# Editing a nanobody against a MerR family transcriptional regulator

The target is a MerR family transcriptional regulator from Actinomycetes.

Target sequence: MTTPRYVLARRPGMQLDDFAKRCALHPDMVRRLVALGLVACQQDARGDLRFEPSALLTVGRIQRLRTGLGLNYAAIGLVLDLLDHIEELESDSRRRRASRWTSTS

Starting nanobody, numbered sequentially along the chain: QGQLVESGGGLVQPGGSLRLSCADAGSRFYRYNVAWYRQAPGKERELVARITPAFITEYADFVKGRFTISRDNAKSTLYLQMNSLKPEDTAMYYCARQRALLRLGREYWGQGTRVTVSA

Computed backbone of the complex, before any changes:
């Protein structure tokens, strides 16, 4: 029984070469963005990377940060990590305030 | 906060198999290096296996091809398939995620799942 083709036939994500072409990036640069945790993908049964259309929007955002702020991709990764950390801290703060006021109307 | 939940541990005979799972309730699982660690009584916690966002894997020497780490980013779940188990594999097994660039935040760990390998 050959099997992985049914997974791909329903909703195949873009292959790396096609995705890179749509982003106007070399495939090696896309691999770097994935390795930095900037772009989500899945790995199919053959080990090939597959990308959803929404990842095109993510790359667009990354490119605007690069051209608008002059940051390299590694620095963009650090900025996104710091922003995530800030959100975690702010979310924790809101939870503590909410639990303190649960009984007040 | 502590949103990693391990499961799949248990008692198994030598040579047996177990599959560990670790569910991450967070929405950014795909951005992290994720790993399995273990700690046997009286010993320090040690790395078992790690997998990157790019699906690159690293295994401790003692694994010797017996364990396979994998991740499913759509389900935010980390797996460890453990085959050919030995008594030396008896330990608490923990999953962890870590931001590579931000050491200011702590490593996030689950509560662990116990694996016991004995006759």
């Amino acid at each position: 029984m050959t099997t992985p083709r049914y997974v791909l036939a329903r909703r195949p994500g873009m292959q790396l070469d096609d995705f890179a072409k749509r982003c106007a990036l070399h495939p090696d640069m896309v691999r770097r963005l994935v390795a930095l945790g900037l772009v989500a993908c899945q790995q199919d049964a053959r080990g090939d990377l597959r990308f959803e259309p929404s990842a095109l929007l993510t790359v667009g955002r990354i490119q605007r940060l690069r051209t608008g702020l002059g940051l390299n991709y590694a620095a963009i990764g650090l900025v996104l990590d710091l922003l995530d950390h800030i959100e975690e801290l702010e979310s924790d703060s809101r939870r503590r305030r909410a639990s303190r006021w649960t009984s007040t109307s | 906060q502590g949103q990693l939940v391990e499961s799949g541990g248990g008692l198994v005979q030598p040579g047996g198999s177990l599959r560990l799972s670790c569910a991450d309730a967070g929405s950014r699982f795909y951005r992290y290096n994720v790993a399995w660690y273990r700690q046997a009584p009286g010993k320090e916690r040690e790395l078992v296996a790690r997998i990157t966002p790019a699906f690159i894997t690293e295994y401790a020497d003692f694994v010797k091809g017996r364990f396979t780490i994998s991740r499913d980013n759509a389900k935010s779940t980390l797996y460890l398939q453990m085959n050919s188990l030995k008594p030396e594999d008896t330990a608490m097994y923990y999953c962890a995620r870590q931001r590579a660039l931000l050491r200011l935040g702590r490593e996030y760990w689950g509560q662990g799942t116990r694996v016991t390998v004995s006759a």

All structures and outcomes below are computed predictions, and none is measured in an assay.

## 1. A54->F/Y108->K

The predicted effect of A54->F/Y108->K on binding is neutral, and the starting design is retained. In CDR2, A54 contacts target A35, while the larger phenylalanine also reaches target R31, V34 and L49. In CDR3, lysine replaces the hydrogen bond from Y108 to target E88 with a salt bridge. Both changes look chemically suitable, yet together they bring no clear gain.

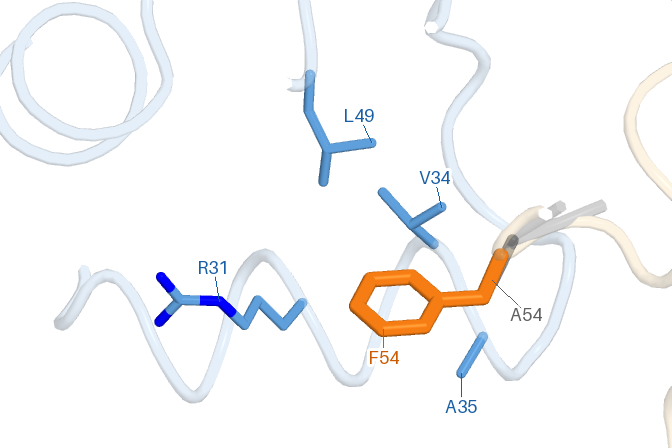
A54->F beside target R31, V34, A35 and L49, with the old side chain gray, the new one orange and target residues blue. These views use one predicted model apiece and draw its polar contacts as dashes; the text follows the consensus of the predictions, so the two can differ.

## 2. R31->Y/F55->Y

One would expect the R31->Y/F55->Y variant to bind far more weakly than the starting design. Binder R31, in CDR1, lies against target L80 and forms a salt bridge with D84. F55, in CDR2, rests on target C41, Q42, Q43 and L49. The variant cannot be placed reliably, so lost charge at position 31 and a poorly accommodated hydroxyl at 55 remain only possible causes.

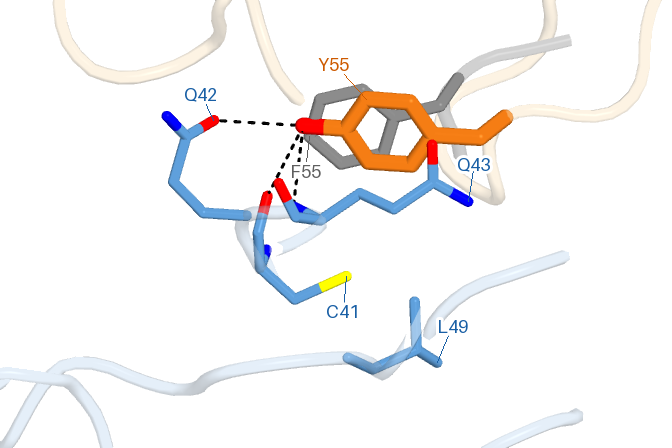
F55->Y with target C41, Q42, Q43 and L49.

## 3. Y30->L/P53->L

When Y30->L/P53->L is introduced into the starting design, predicted binding declines sharply. Y30, in CDR1, covers target V39 and A40, and P53, in CDR2, meets G37 in the same target loop. No dependable bound arrangement emerges with the leucines. The aromatic ring, the rigidity of proline, or both may help the binder fit this loop.

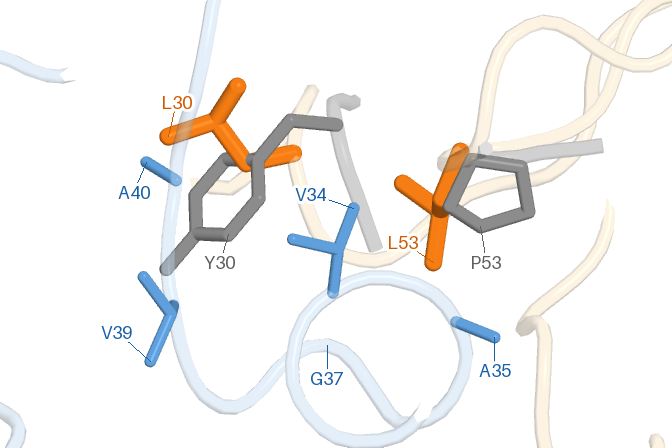
Y30->L/P53->L with target V34, A35, G37, V39 and A40.

## 4. R28->K/L101->A

The computed effect of R28->K/L101->A on binding is positive, and both edits are carried forward. In CDR1, K28 still touches target D84 but lacks the arginine's salt bridge. In CDR3, L101 contacts target G77 and L78, whereas alanine keeps only G77. Binder R99 and Y108 also lose their polar links to target E88. These losses do not explain the gain, although a small residue may sit more easily against the target helix.

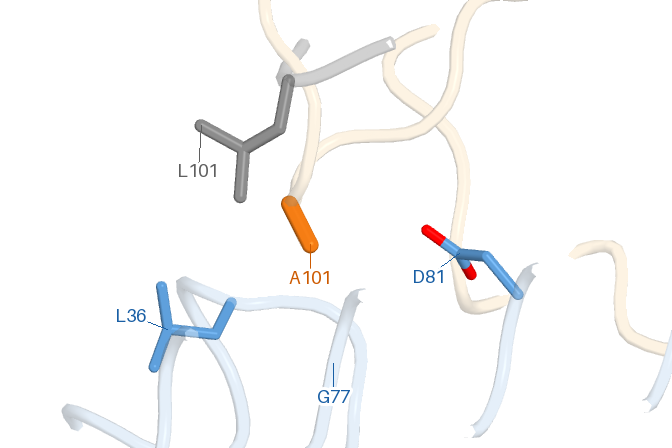
L101->A near target L36, G77 and D81, with the old binder laid onto the new pose.

## 5. R99->D/A101->L

One would expect the R99->D/A101->L variant to bind more weakly than the best design so far. In CDR3, R99 forms a salt bridge with target D81, while aspartate finds no stable contact. The restored leucine meets target L36, L38, Y73 and A74 instead of G77, and binder R31 loses its salt bridge to target D84. Repulsion between D99 and the acidic helix is plausible, but the leucine may also contribute.

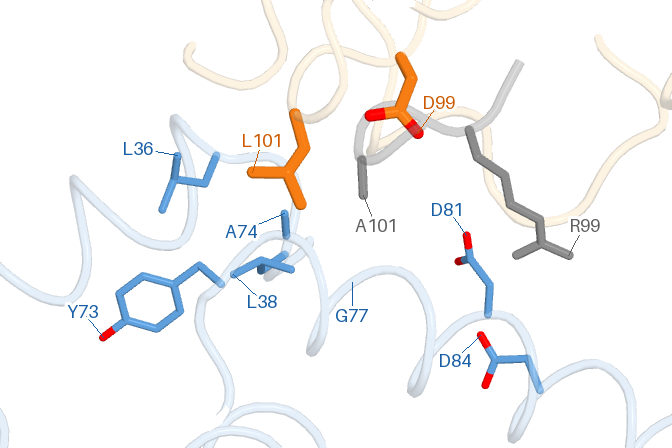
R99->D/A101->L with target L36, L38, Y73, A74, G77, D81 and D84.

## 6. Y30->V/R31->Y

When Y30->V/R31->Y is introduced into the best design so far, modelled binding declines. Y30 spans target G37, V39 and A40, but valine reaches only A40. Tyrosine at 31 lies along the target loop from G37 to A40, giving up L80 and the salt bridges to D81 and D84. Removing the arginine also ends a close approach to the like-charged target R61, but any relief appears too small to offset the losses.

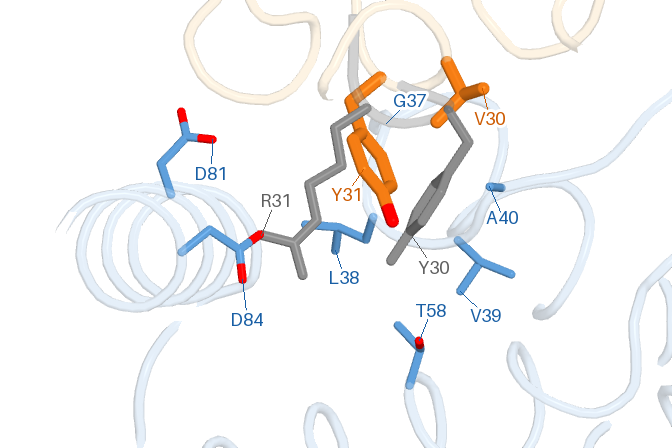
Y30->V/R31->Y with target G37 to A40, T58, D81 and D84.

## 7. F55->M/A100->V

The predicted effect of F55->M/A100->V on binding is negative. Methionine keeps the contacts of F55 with target Q42 and Q43 but loses C41 and L49. In CDR3, A100 only grazes target A35, L36 and G37, and valine likewise just brushes A35 and L36. A flexible chain may cover the target strands less well than a flat ring, though the edits are not separated.

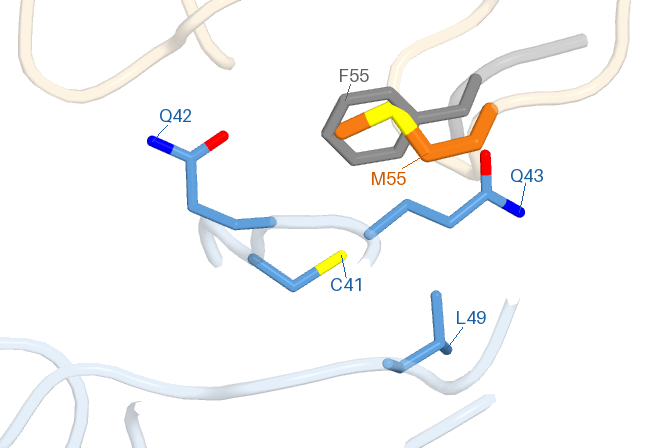
F55->M with target C41, Q42, Q43 and L49.

## 8. R31->A/F55->V

One would expect the R31->A/F55->V variant to bind less tightly than the best design so far. Alanine retains only target G37, losing L80 and the salt bridges to D81 and D84, while valine at 55 retains only target Q43. Binder K28 gains a salt bridge with target D81, which apparently cannot make up for trimming these large side chains.

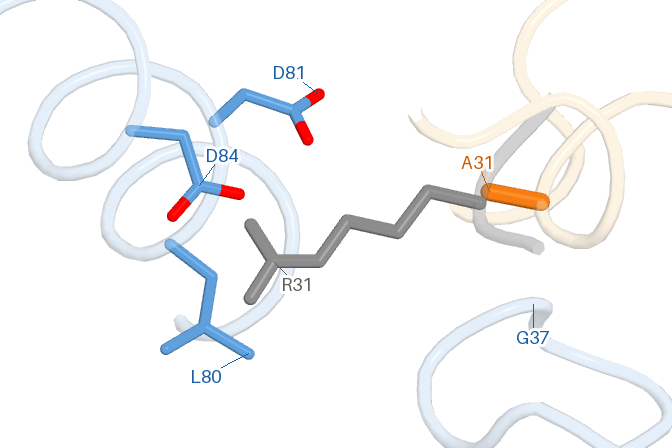
R31->A with target G37, L80, D81 and D84.

## 9. R99->Y

When R99->Y is introduced, predicted binding improves, and the edit is kept. Arginine at this CDR3 position engages only target D81. Tyrosine gives up that salt bridge but lies across D81, D84 and H85, hydrogen bonding to the H85 backbone and to E88. Elsewhere, binder R31 gains a hydrogen bond to the target G37 backbone, and target E88 gains a hydrogen bond from binder Y32 and a salt bridge with binder R97. Because the edit is made alone, the gain belongs to it, suggesting that a broad ring with a polar tip suits this helix face better than charge does.

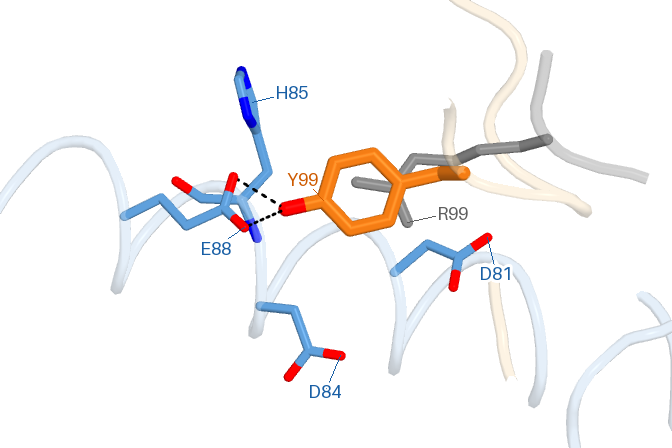
R99->Y with target D81, D84, H85 and E88.

## 10. Y30->I/L102->F

The computed effect of Y30->I/L102->F on binding is strongly negative. Isoleucine keeps target A40 but loses V39. In CDR3, L102 sits against target L78, D81 and L82, with a backbone hydrogen bond to D81, whereas phenylalanine merely skims target A74. The binder shifts, bringing its A100 and A101 onto target L36 and drawing its R31 off target L80. The bulkier ring may fit poorly against the helix, though I30 could share responsibility.

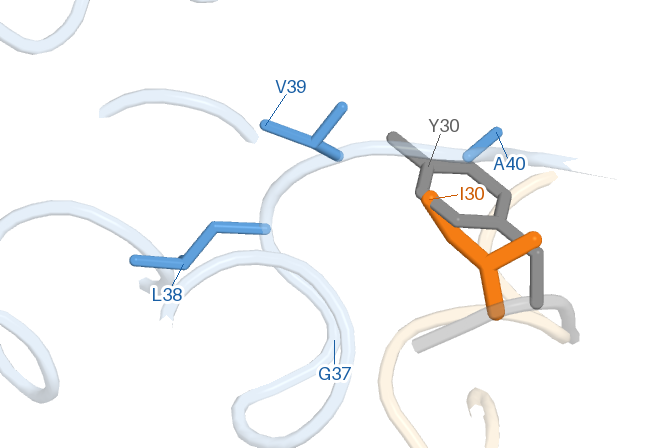
Y30->I near target G37 to A40, with the old binder laid onto the new pose.

## 11. Y30->F/L102->R

One would expect the Y30->F/L102->R variant to bind more weakly than the best design so far. Phenylalanine preserves contact with target V39 and A40 and adds G37. Arginine loses the leucine's hold on the helix and only brushes target L78. The pose moves, separating binder R31 from target L80 and breaking the links from binder Y32 and R97 to target E88. With the loop contacts intact, position 102 seems the likelier cause.

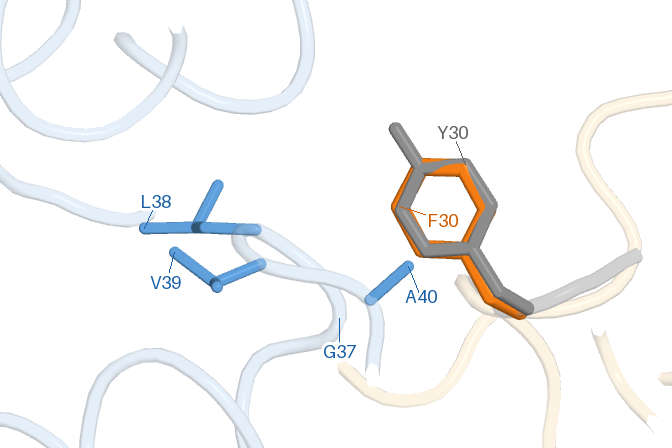
Y30->F near target G37 to A40, with the old binder superposed on the new pose.

## 12. Y30->F/L102->D

When Y30->F/L102->D is introduced, predicted binding holds steady, and the edits are not adopted. F30 contacts target A40 without V39, and D102 leaves the leucine's site, scarcely reaching target A74. In the shifted pose, binder R31, P53 and A100 gain contacts with target D81, A35 and L36, respectively, while hydrogen bonds to target C41, Q42 and E88 disappear. The new contacts may compensate, so leucine is not indispensable. They do not clearly explain why aspartate fares better than arginine near an acidic helix.

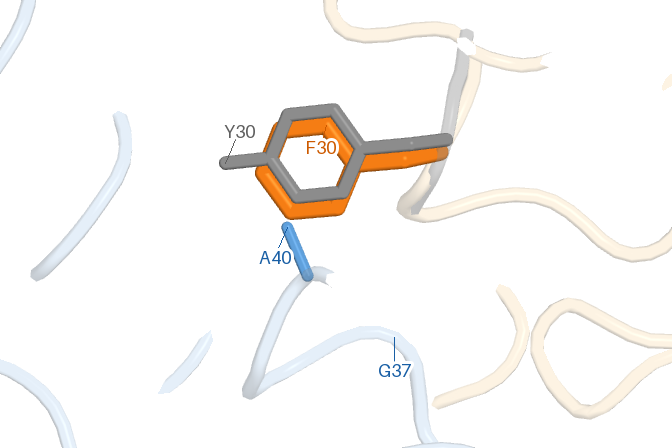
Y30->F near target G37 and A40, with the old binder laid onto the new pose.

## 13. G105->A/E107->P

The modelled effect of G105->A/E107->P on binding is positive, and both CDR3 edits are carried forward. Neither original residue touches the target consistently. Alanine makes only a glancing contact with target H85, and proline has no lasting contact. Binder Y32, A101 and Y108 lose interactions with target E88, G77 and H85, respectively, so the contacts do not account for the gain. A stiffer loop, or less negative charge near an acidic surface, might.

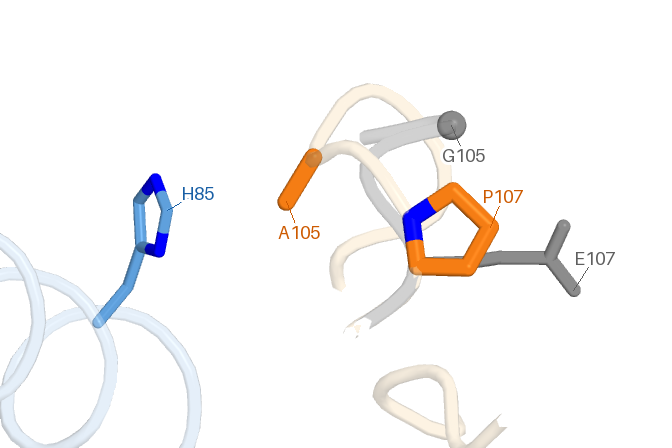
G105->A/E107->P with target H85, the old binder superposed on the new pose.

## 14. A105->G/Y108->F

One would expect the A105->G/Y108->F variant to bind more weakly than the best design so far. Glycine loses the light contact with target H85. Position 108 only grazes target E88 with either ring, and binder Q1 gains contact with E88. Renewed loop flexibility would agree with step 13, but an effect of the missing hydroxyl cannot be excluded.

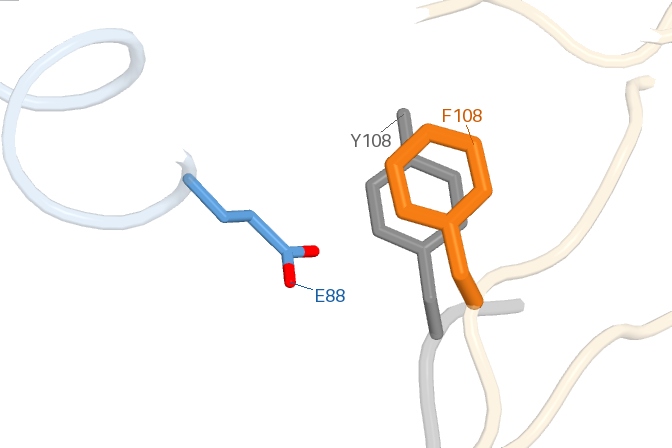
Y108->F with target E88.

## 15. R106->P

When R106->P is introduced, computed binding is about unchanged, and arginine stays. Neither residue maintains contact with the target, which may be why this CDR3 position tolerates both the loss of charge and a more constrained backbone.

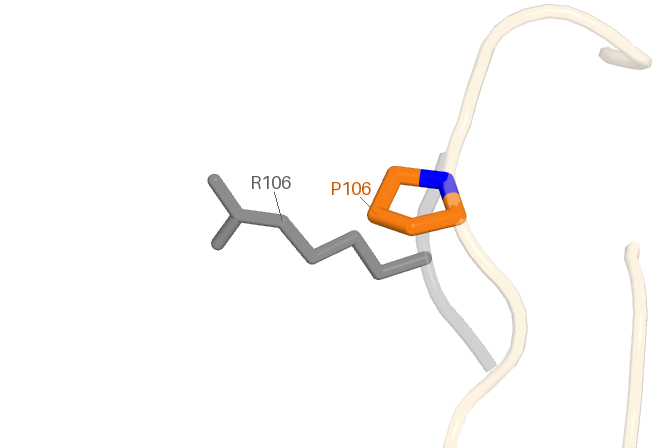
R106->P, with no target residue near enough to be drawn.

## 16. R31->W/A54->L

The predicted effect of R31->W/A54->L on binding is strongly negative. Tryptophan keeps the hydrogen bond to the target G37 backbone and touches G37, G77, L80 and D81, but cannot form the salt bridges to D81 and D84. Leucine at 54 adds target V34 to A35. The pose shifts, with binder A101 settling on target L36 and binder Y99 losing target D81 and H85. Added bulk appears to be a poor substitute for the arginine's charge, though either edit could drive the movement.

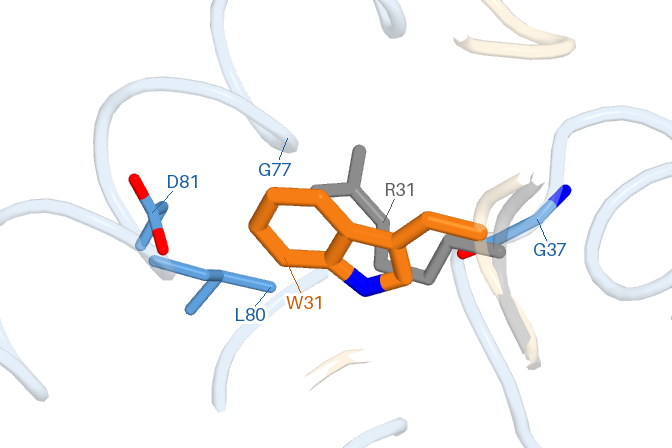
R31->W near target G37, G77, L80 and D81, with the old binder laid onto the new pose.

## 17. R31->F/L102->Y

One would expect the R31->F/L102->Y variant to bind far more weakly than the best design so far. The edits remove the arginine that pairs with target D81 and D84 and the leucine that lies against target L78, D81, L82 and H85. The variant's placement is too uncertain to assign new contacts. Disturbing both holds on the same helix is a plausible cause.

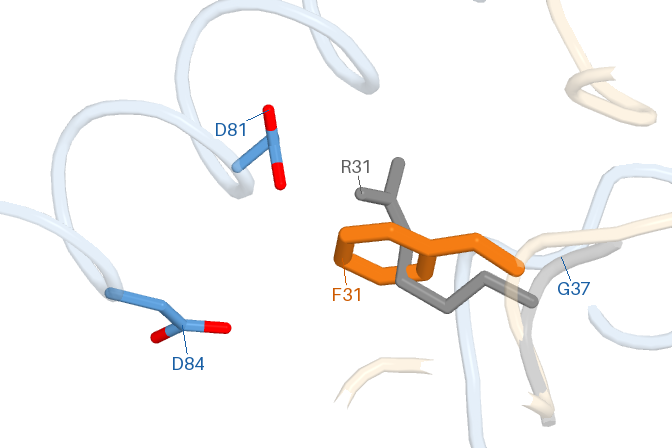
R31->F near target G37, D81 and D84, with the old binder superposed on the new pose.

## The final design and what the target favors

The best design overall comes from step 13 and carries R28->K/R99->Y/L101->A/G105->A/E107->P. It is predicted to bind far better than the starting nanobody, and its interface is modelled with confidence.

Final sequence: QGQLVESGGGLVQPGGSLRLSCADAGSKFYRYNVAWYRQAPGKERELVARITPAFITEYADFVKGRFTISRDNAKSTLYLQMNSLKPEDTAMYYCARQYAALRLARPYWGQGTRVTVSA

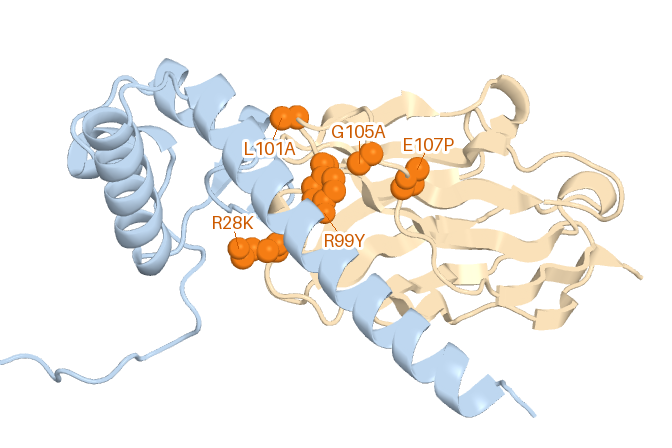
The final complex, with the target pale blue, the binder pale orange and side chains that differ from the start as orange spheres.

Along the target's acidic helix, the predictions favor a mixture of charge and close packing. Binder R31 pairs with target D81 and D84, and binder K28 also forms a salt bridge with D84 in the final model. Tyrosine at 99, the only gain traced to a single edit, covers the helix and hydrogen bonds to target H85 and E88. A small A101 and an aliphatic L102 meet target L78 and offer backbone hydrogen bonds to D81. Alanine at 105 and proline at 107 are favored as a pair, possibly for shaping CDR3.

On the neighbouring target loop and strands, the predictions favor aromatic rings: binder Y30 over target V39 and A40, and binder F55 over target C41, Q42, Q43 and L49. Compact P53 and A54 in the binder meet target G37 and A35, while framework D72 and N73 supply hydrogen bonds around target C41 and Q42.

The predictions argue against replacing binder R31 with an uncharged residue, using aliphatic side chains at 30 or 55, placing an acid at 99, or putting an aromatic residue or arginine at 102. Each of these cautions rests on paired edits, so the cost of any one change remains an inference.